# Tuning a nanobody against a PadR family regulator

The target is a PadR family transcriptional regulator from Alphaproteobacteria, possibly just one domain of the protein.

Target sequence: MTRTRVPSPQTKKILSALLDEGDRGDYGYELIRRLGIKSGTLYPILMRLADQGFMEAEWRDPSPPGRPPRQVYRLTARGVELARQNPPELGRNVRASTGPATA

Starting nanobody (VHH): QVQLQESGGGLVQAGGSLRLSCAASGSIDSFENLDWDRQAPGKQRELVATIGFIGITRYADSVKGRFTISRDNAKNTVYLQMNSLKPEDTAVYYCNAREETPDNPEPNYWGQGTQVTVSS

Computed backbone of the complex, before any changes:
Amino acid sequence: MTRTRVPSPQTKKILSALLDEGDRGDYGYELIRRLGIKSGTLYPILMRLADQGFMEAEWRDPSPPGRPPRQVYRLTARGVELARQNPPELGRNVRASTGPATA
Amino acid sequence: QVQLQESGGGLVQAGGSLRLSCAASGSIDSFENLDWDRQAPGKQRELVATIGFIGITRYADSVKGRFTISRDNAKNTVYLQMNSLKPEDTAVYYCNAREETPDNPEPNYWGQGTQVTVSS
Repeated sequence: MTRTRVPSPQTKKILSALLDEGDRGDYGYELIRRLGIKSGTLYPILMRLADQGFMEAEWRDPSPPGRPPRQVYRLTARGVELARQNPPELGRNVRASTGPATA
Repeated sequence: QVQLQESGGGLVQAGGSLRLSCAASGSIDSFENLDWDRQAPGKQRELVATIGFIGITRYADSVKGRFTISRDNAKNTVYLQMNSLKPEDTAVYYCNAREETPDNPEPNYWGQGTQVTVSS
């Protein structure tokens, strides 16, 4: 194997967050808020996941009515598998550029 | 701050077609939703079409099957292809961009509008 297809750390966080929500899915603004990921980073990742068949979106009408609809994002079956194979790094070092020996 | 500018409006006969463009002065990568709204004289502004970042669309029933929204993130532009135009489509058409926050679901940025007039 000459190349590894490991998702980025931010992609792993997004996959994990969507996995936790299951069929209910999650709003883009909630992913931004909960994960600390900027919208300009989040949405291109969501587009790639959708293009690759790992994620899908649906329109959801707001409650109360009268506001514009929003999109909810959720993993496909293939996306669930990808998420389970690629959990985010947990609780060790907060800096991706530093190894464990410097923490 | 992003500024939006609509173009492509004009006078067209019923049954004709127009393509509206909305150019953004900066990146639209941070906006989840881009919309086309319209407002006819004496009427409330209504949502005509909306497109999410990944390309999922939704249309008002009155235009479904006739209008198509699309976005080109690389060009920071959103389009509205309007086919089979009817006199009731006469309105000022507005582009708007929504920044999705839990506290403010309203569009944050609006264009100045472009007039579409459909004659019988």

The site spans a helical face, including target Ser39, Tyr43 and Met47, and neighbouring strands carrying Trp59, Gln71 and Tyr73, with Pro69 in an adjoining loop. The structures here are models, so read every effect on binding as a prediction rather than a measurement.

Numbering is sequential along each chain, not an antibody scheme. Replacements are always in the binder, and the partners they contact belong to the target. Each mutant is built on the working design, meaning the best so far.

## Mutant 1

p.Arg58Tyr replaces a CDR2 arginine that lies against target Trp59 and Pro69 and forms a salt bridge with Asp61. Afterwards, the binder shows a predicted gain in affinity over the starting design and becomes the working design.

Tyr58 keeps the Trp59 and Pro69 contacts without the salt bridge. An aromatic ring probably suits these two rings better than a flexible, charged chain does.

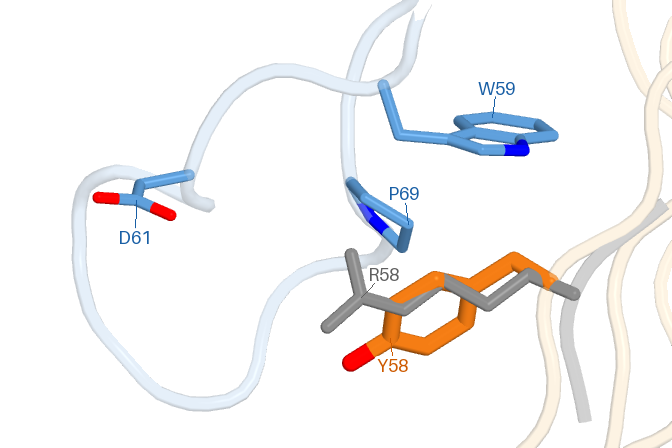
p.Arg58Tyr beside Trp59, Asp61 and Pro69, with the old side chain gray, the new one orange and target residues blue. Each close-up shows one of several predicted models, with close polar atoms joined by dashes; only those that persist from model to model count as bonds in the text.

## Mutant 2

p.Gly52Ser, p.Phe53Ala and p.Tyr58Glu all fall in CDR2. Gly52 grazes target Trp59 and Gln71, Phe53 rests on Tyr43, Pro44 and Met47, and Tyr58 covers Trp59 and Pro69. Modeling suggests that the binder loses affinity.

Ser52 and Glu58 hydrogen-bond to Gln71 and Trp59 respectively, but Glu58 leaves Pro69 and Ala53 reaches only Tyr43. Binder Glu32 also loses its hydrogen bonds to Tyr43 and Tyr73. The new bonds apparently cannot repay these losses.

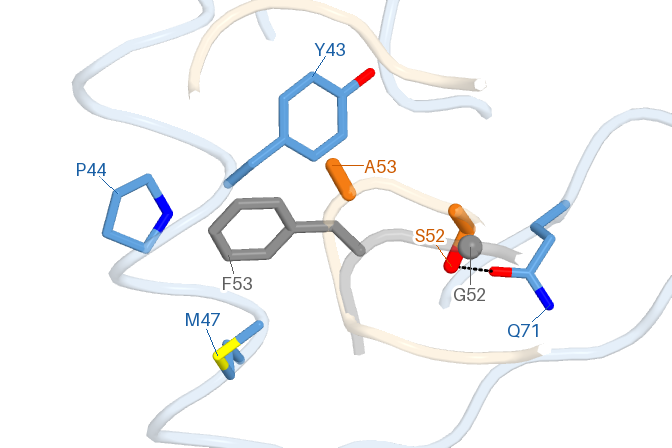
p.Phe53Ala and p.Gly52Ser with target Tyr43, Pro44, Met47 and Gln71.

## Mutant 3

p.Asn33Phe (CDR1) replaces a hydrogen-bond partner of target Gln71, p.Ile56Asp (CDR2) a residue touching Ala57, Glu58, Trp59 and Gln71, and p.Glu99Asp (CDR3) one with no stable contact. Judged against the working design, the set confers improved predicted binding, and all three carry forward.

Phe33 settles against Trp59, Arg70 and Gln71. Asp56 stays on Trp59 and takes over hydrogen bonding to Gln71, while Asp99 bonds to Ser39. Adding a ring while still satisfying Gln71 plausibly helps, though no replacement can be credited individually.

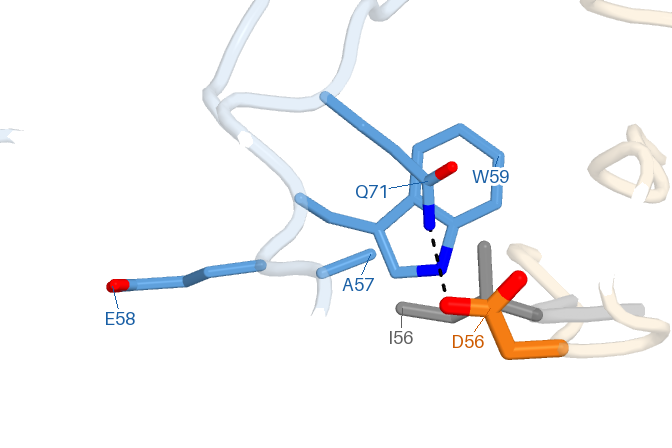
p.Ile56Asp with target Ala57, Glu58, Trp59 and Gln71.

## Mutant 4

This mutant combines p.Glu32Asn and p.Phe33Ser in CDR1 with p.Tyr58Lys. Glu32 touches and hydrogen-bonds to target Tyr43 and Tyr73, Phe33 meets Trp59, Arg70 and Gln71, and Tyr58 covers Trp59 and Pro69. The binder shows a large predicted loss in affinity relative to the working design.

Asn32 drops the bond to Tyr43, and Ser33 only brushes Trp59. Lys58 keeps its position's contacts and pairs with Asp61, which seemingly cannot offset the thinner CDR1 interface.

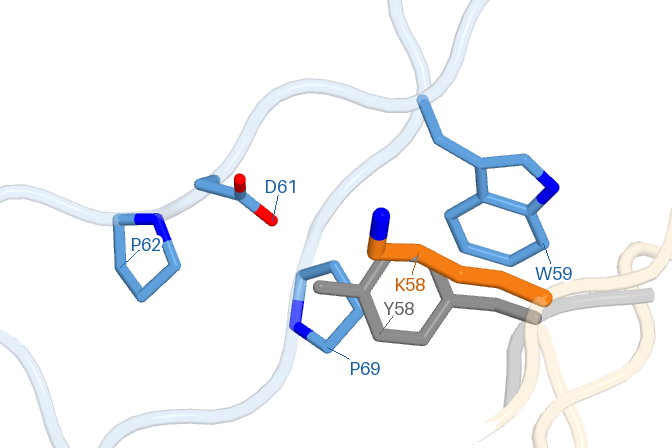
p.Tyr58Lys with target Trp59, Asp61, Pro62 and Pro69.

## Mutant 5

p.Glu32Asp, p.Phe33Leu and p.Tyr58Ser alter the same positions: the glutamate bonded to target Tyr43 and Tyr73, and the two rings against Trp59. Modeling suggests that the binder loses much of its affinity.

Asp32 keeps the charge but not the Tyr43 bond, hinting that reach matters. Leu33 loses Arg70 and Ser58 loses Pro69, so the smaller side chains probably cover too little surface.

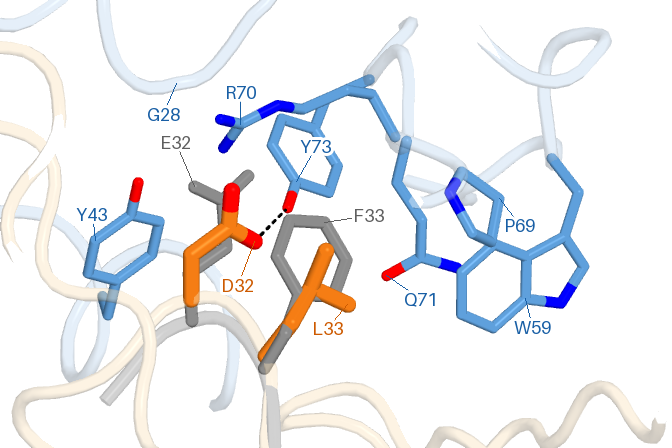
p.Phe33Leu and p.Glu32Asp with target Tyr43, Trp59, Arg70, Gln71 and Tyr73.

## Mutant 6

Here the replacements are p.Phe33Val, p.Asp56Tyr, p.Tyr58Arg and p.Asp99Glu. The first three original residues all touch target Trp59, while Asp56 bonds to Gln71 and Asp99 to Ser39. Against the working design, the combination confers diminished predicted binding.

Val33 touches only Trp59, Tyr56 turns to Ala57 and bonds to its backbone, Arg58 regains Asp61, and Glu99 merely skims Ser39. Every position changed here gives up an earlier adopted residue, so the cost may be shared.

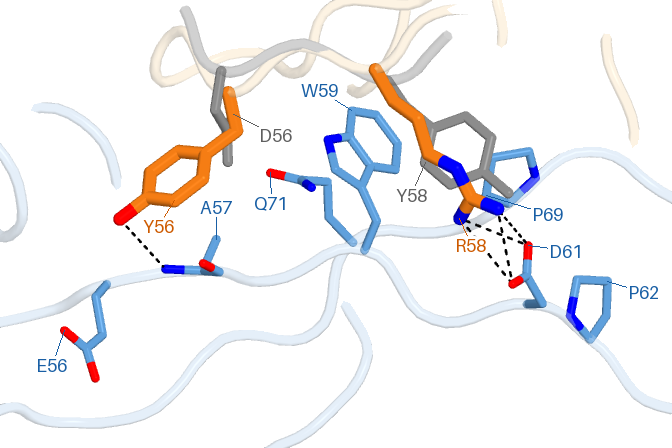
p.Tyr58Arg and p.Asp56Tyr with target Ala57, Trp59, Asp61, Pro69 and Gln71.

## Mutant 7

p.Tyr58Phe joins p.Arg98Ala and p.Pro102Met in CDR3. Tyr58 covers target Trp59 and Pro69, Arg98 touches Pro68 and bonds to the Pro69 backbone, and Pro102 rests on Ile32 and Arg33. The binder shows a steep drop in predicted affinity.

Phe58 preserves the ring contacts, but Ala98 and Met102 largely disengage, and binder Glu100 loses its salt bridge to Arg70. A loosened CDR3 is the likelier cause, though the missing hydroxyl is not tested separately.

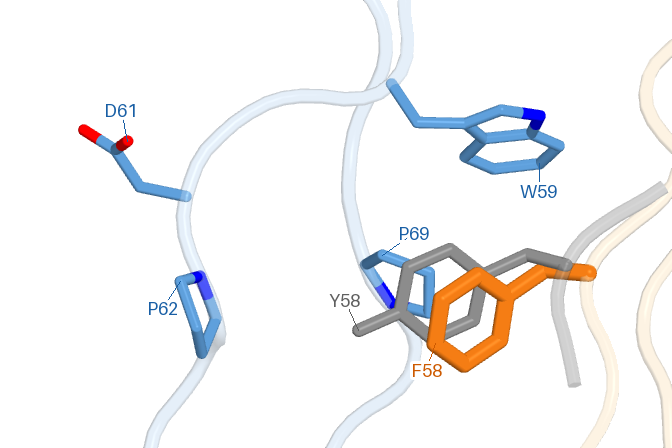
p.Tyr58Phe with target Trp59, Asp61, Pro62 and Pro69.

## Mutant 8

p.Gly52Val adds a side chain where CDR2 only grazes target Trp59 and Gln71. Modeling suggests that the binder loses affinity.

Val52 contacts both, yet binder Phe33 loses Gln71, binder Thr50 loses Trp59 and binder Ile54 loses Ala50. The branched side chain probably crowds its neighbours out of position.

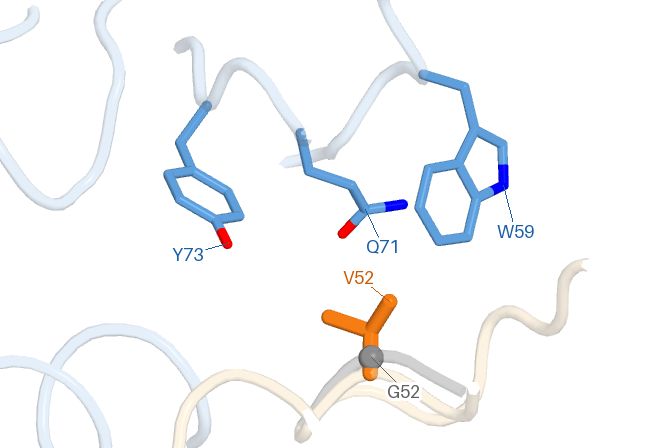
p.Gly52Val with target Trp59, Gln71 and Tyr73.

## Mutant 9

This mutant carries p.Ser30Arg (CDR1), p.Phe33Asp, p.Gly52Ser and p.Glu106Asp (CDR3). Ser30 skims target Ser39, Gly40 and Tyr43, and Gly52 skims Trp59 and Gln71. Phe33 sits against Trp59, Arg70 and Gln71, and Glu106 pairs with Arg67. Together the replacements confer sharply diminished predicted binding.

Arg30 adds no firm contact, and Ser52 bonds to Gln71, but Asp33 hardly reaches the target and Asp106 loses the salt bridge. Putting a small charged group in place of the ring beside Trp59 is a likely contributor.

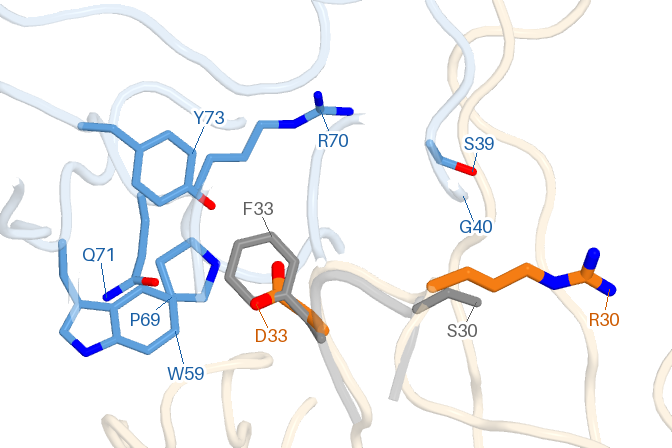
p.Phe33Asp and p.Ser30Arg with target Ser39, Gly40, Trp59, Arg70 and Gln71.

## Mutant 10

p.Phe53Val shrinks a CDR2 residue touching target Tyr43, Leu46, Met47 and Tyr73. The binder shows approximate parity in predicted affinity, and the working design stands.

Val53 keeps only Tyr43 and Met47. A modest hydrophobic group seems sufficient here.

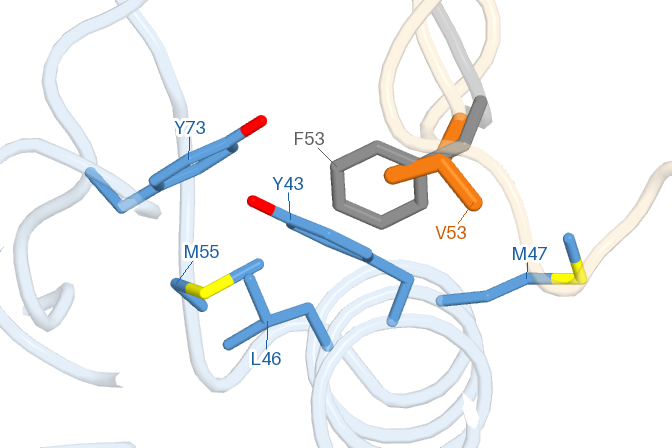
p.Phe53Val with target Tyr43, Leu46, Met47 and Tyr73.

## Mutant 11

p.Phe53Trp enlarges that same residue, alongside p.Asp99Leu and p.Glu100Arg in CDR3. Asp99 bonds to target Ser39, and Glu100 forms a salt bridge with Arg70. Modeling suggests that the binder loses affinity.

Trp53 keeps the phenylalanine's contacts and bonds to Tyr73. However, Leu99 gives up Ser39, and Arg100 moves from Arg70 to Ser39 and Tyr43. Losing the CDR3 acids plausibly dominates, even though binder Glu32 now pairs with Arg70.

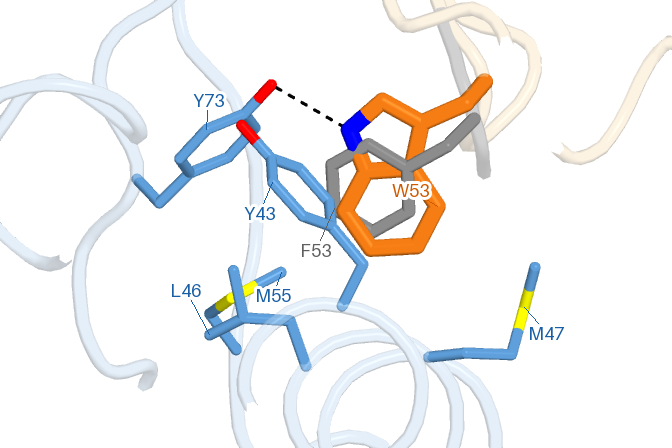
p.Phe53Trp with target Tyr43, Leu46, Met47 and Tyr73.

## Mutant 12

p.Phe53Val and p.Thr57Ile in CDR2 accompany p.Asn104Asp and p.Pro107Arg in CDR3. Phe53 touches target Tyr43, Leu46, Met47 and Tyr73, the Thr57 backbone bonds to Trp59, and the other two have no lasting contact. Judged against the working design, the set confers improved predicted binding, and all four carry forward.

Arg107 reaches Ser39 and hydrogen-bonds to it. Ile57 keeps the backbone bond, Asp104 stays unengaged, and Val53 holds Tyr43 and Met47 while binder Ile54 gains Leu46 and Glu56. Since Val53 alone is about neutral, Arg107 is a plausible contributor, though this mutant does not isolate it.

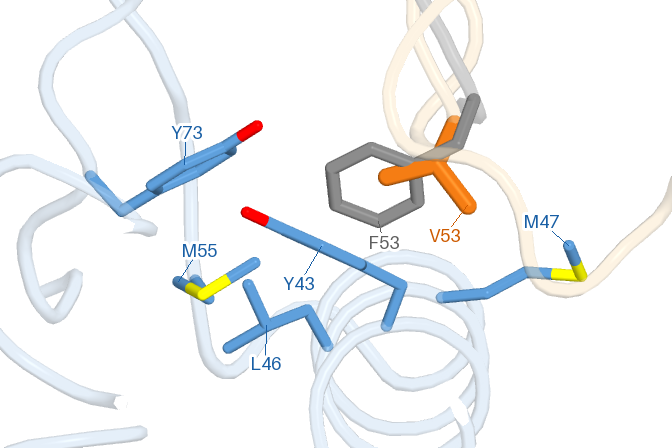
p.Phe53Val with target Tyr43, Leu46, Met47 and Tyr73.

## Mutant 13

The replacements are p.Glu32Asn, p.Phe33Ser, p.Thr101Asp (CDR3) and p.Arg107Asp. Glu32 bonds to target Tyr43 and Tyr73, Phe33 now meets Trp59 and Gln71, Thr101 touches Tyr29, and Arg107 bonds to Ser39. The binder shows a large predicted loss in affinity.

Asn32 again misses the Tyr43 bond, Ser33 scarcely reaches Trp59, and neither aspartate holds a contact. Binder Ile57 also loses its backbone bond, so the interface probably weakens in several places at once.

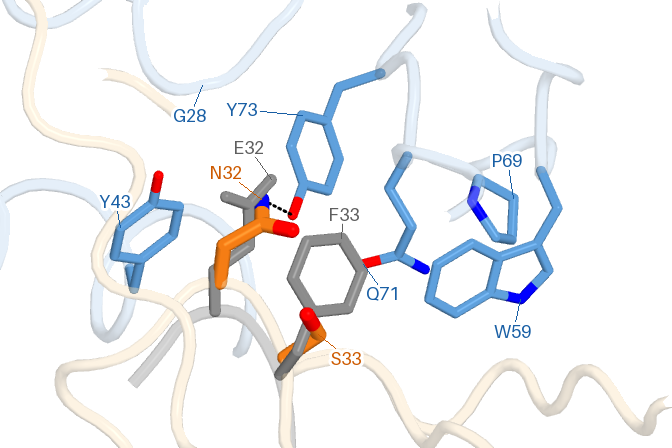
p.Glu32Asn and p.Phe33Ser with target Tyr43, Trp59, Gln71 and Tyr73.

## Mutant 14

p.Asp29Glu and p.Phe31Leu in CDR1 come with p.Ile54Val (CDR2) and p.Arg107Tyr. Asp29 grazes target Met47, Phe31 has no stable partner, Ile54 touches Leu46, Ala50, Glu56, Ala57 and Tyr73, and Arg107 bonds to Ser39. Modeling suggests that the binder loses affinity.

Glu29 reaches Met47 and Leu31 stays unengaged. Val54 keeps only Leu46 and Ala50, and Tyr107 leaves Ser39. Either loss could explain the result.

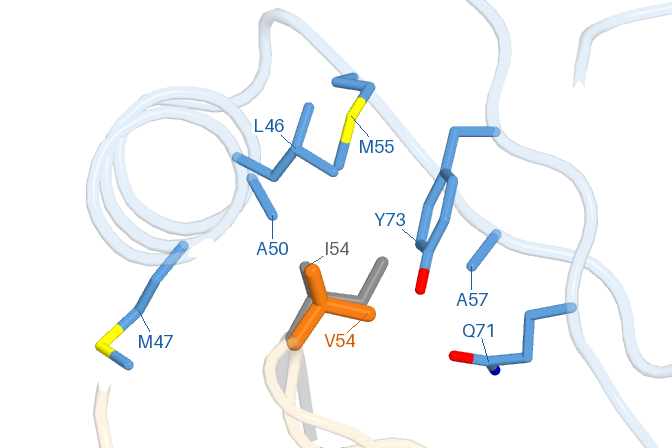
p.Ile54Val with target Leu46, Ala50, Ala57 and Tyr73.

## Mutant 15

p.Glu32Asn, p.Val53Ser and p.Tyr58Asp replace residues that respectively contact target Tyr43 and Tyr73, Tyr43 and Met47, and Trp59 and Pro69. Against the working design, they confer greatly diminished predicted binding.

Asn32 bonds to both tyrosines this time, and Ser53 bonds to Tyr73. But Ser53 loses Met47 and Asp58 loses Pro69, suggesting that hydrogen bonds do not substitute for nonpolar coverage here.

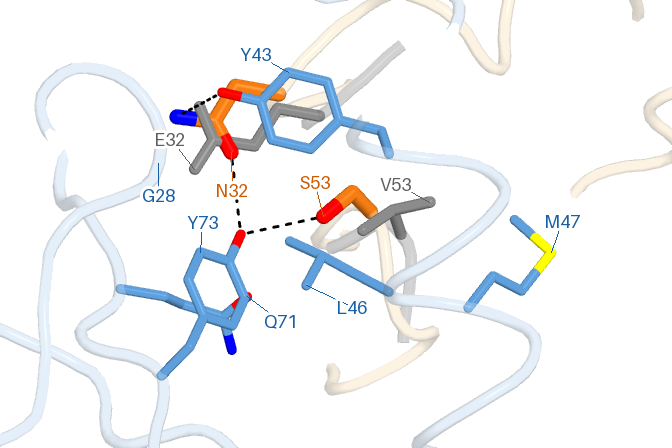
p.Glu32Asn and p.Val53Ser with target Tyr43, Met47 and Tyr73.

## Mutant 16

p.Phe33Val, alone, replaces the CDR1 ring against target Trp59 and Gln71. The binder shows a large predicted loss in affinity.

Val33 retains Trp59 but not Gln71, and binder Ile57 loses its backbone bond to Trp59. Being hydrophobic is apparently not enough: the ring's size and flat face probably matter, consistent with the mutants carrying serine, leucine or aspartate here.

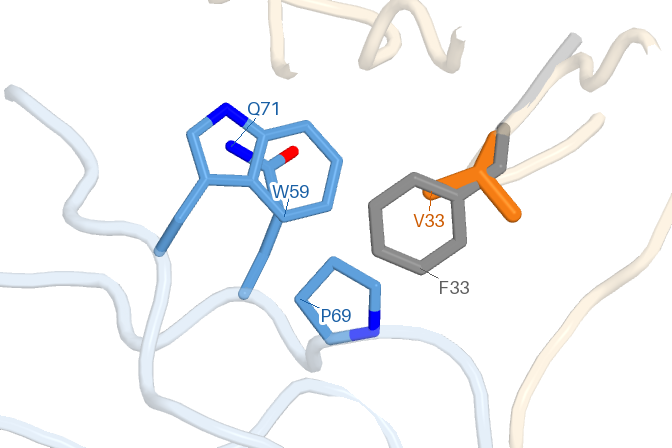
p.Phe33Val with target Trp59, Pro69 and Gln71.

## Mutant 17

This mutant combines p.Phe31Trp, p.Thr50Ser (CDR2) and p.Ile54Val. Phe31 has no stable contact, Thr50 touches target Trp59, and Ile54 spans Leu46, Ala50, Glu56, Ala57 and Tyr73. Modeling suggests that the binder loses affinity.

Trp31 only brushes Tyr43, and Ser50 keeps Trp59. Val54 shifts to Ala50, Met55 and Tyr73. Both mutants with Val54 fare worse, so it may underfill this patch, but neither isolates it.

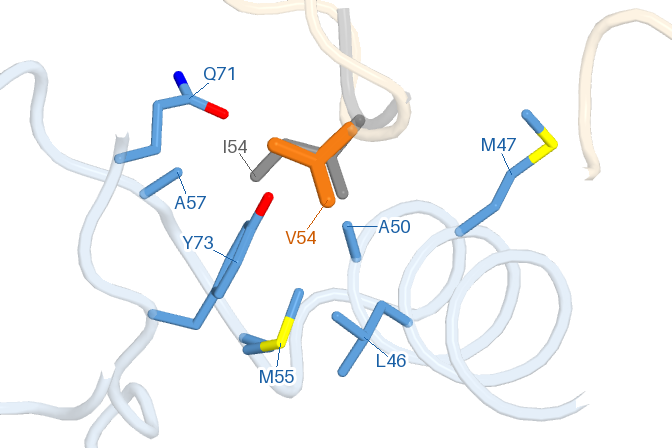
p.Ile54Val with target Leu46, Ala50, Met55, Ala57 and Tyr73.

## Mutant 18

p.Arg107Leu replaces the CDR3 arginine that touches and bonds to target Ser39. Judged against the working design, it confers diminished predicted binding.

Leu107 makes no lasting contact, like aspartate and tyrosine before it. Reaching Ser39 probably takes a long, flexible hydrogen-bond donor.

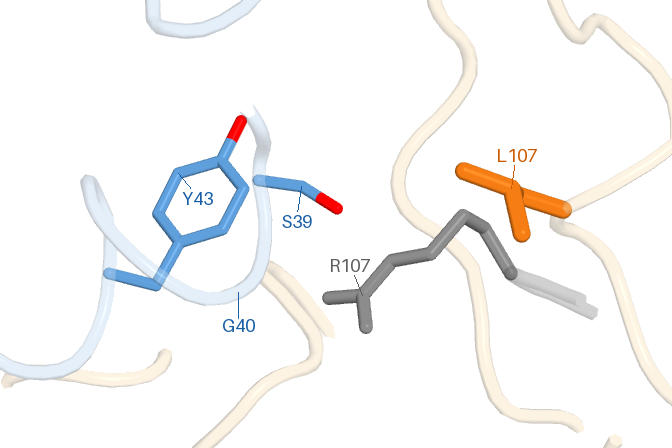
p.Arg107Leu with target Ser39, Gly40 and Tyr43.

## Mutant 19

p.Asp29Val replaces a CDR1 residue that just grazes target Met47. The binder shows approximate parity in predicted affinity, and the working design stands.

Val29 rests on Met47, but binder Val53 loses that contact and binder Ser30 loses Pro44. The exchange seems to cancel out.

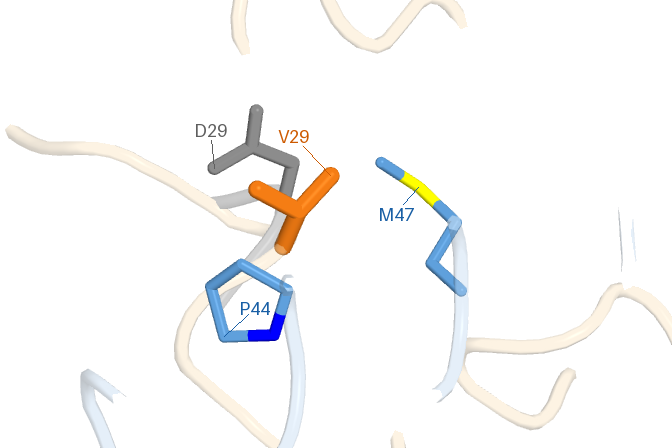
p.Asp29Val with target Pro44 and Met47.

## What this target wants from a binder

The best design is mutant 12, which includes the replacements from mutants 1 and 3. Its modeled interface is confident, and its predicted binding is far better than the starting nanobody's.

Final sequence: QVQLQESGGGLVQAGGSLRLSCAASGSIDSFEFLDWDRQAPGKQRELVATIGVIGDIYYADSVKGRFTISRDNAKNTVYLQMNSLKPEDTAVYYCNARDETPDDPERNYWGQGTQVTVSS

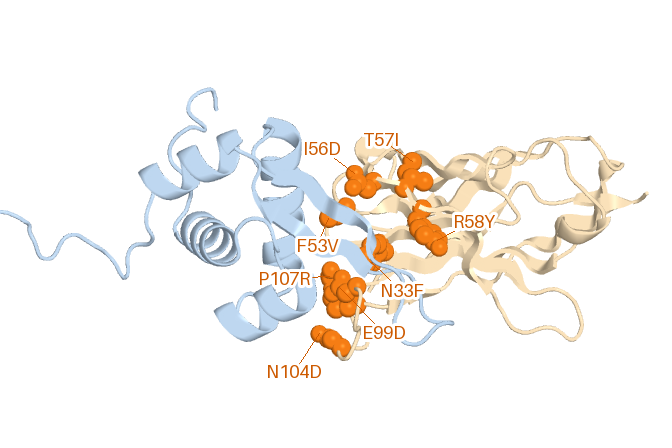
The final complex, with the target pale blue, the binder pale orange and side chains that differ from the start as orange spheres.

The predictions favor aromatic rings around target Trp59, supplied by binder Phe33 and Tyr58, with the latter also covering Pro69. They also favor keeping Gly52 free of bulk and giving binder Arg107 the reach to bond to target Ser39. Single replacements support each of these choices.

On the helical face, the models favor hydrophobic residues at binder positions 53 and 54. Valine or phenylalanine serves at 53, while isoleucine looks preferable at 54. The polar contacts rest on weaker evidence from combined replacements: binder Glu32 with target Tyr43 and Tyr73, Asp56 with Gln71, Asp99 with Ser39, and Glu100 with Arg70.

The predictions argue against shrinking residue 33, trading nonpolar coverage for small polar groups, stripping CDR3 of its contacts, or giving up the ring at 58 for a salt bridge to target Asp61. Before counting on any new contact, check what it displaces.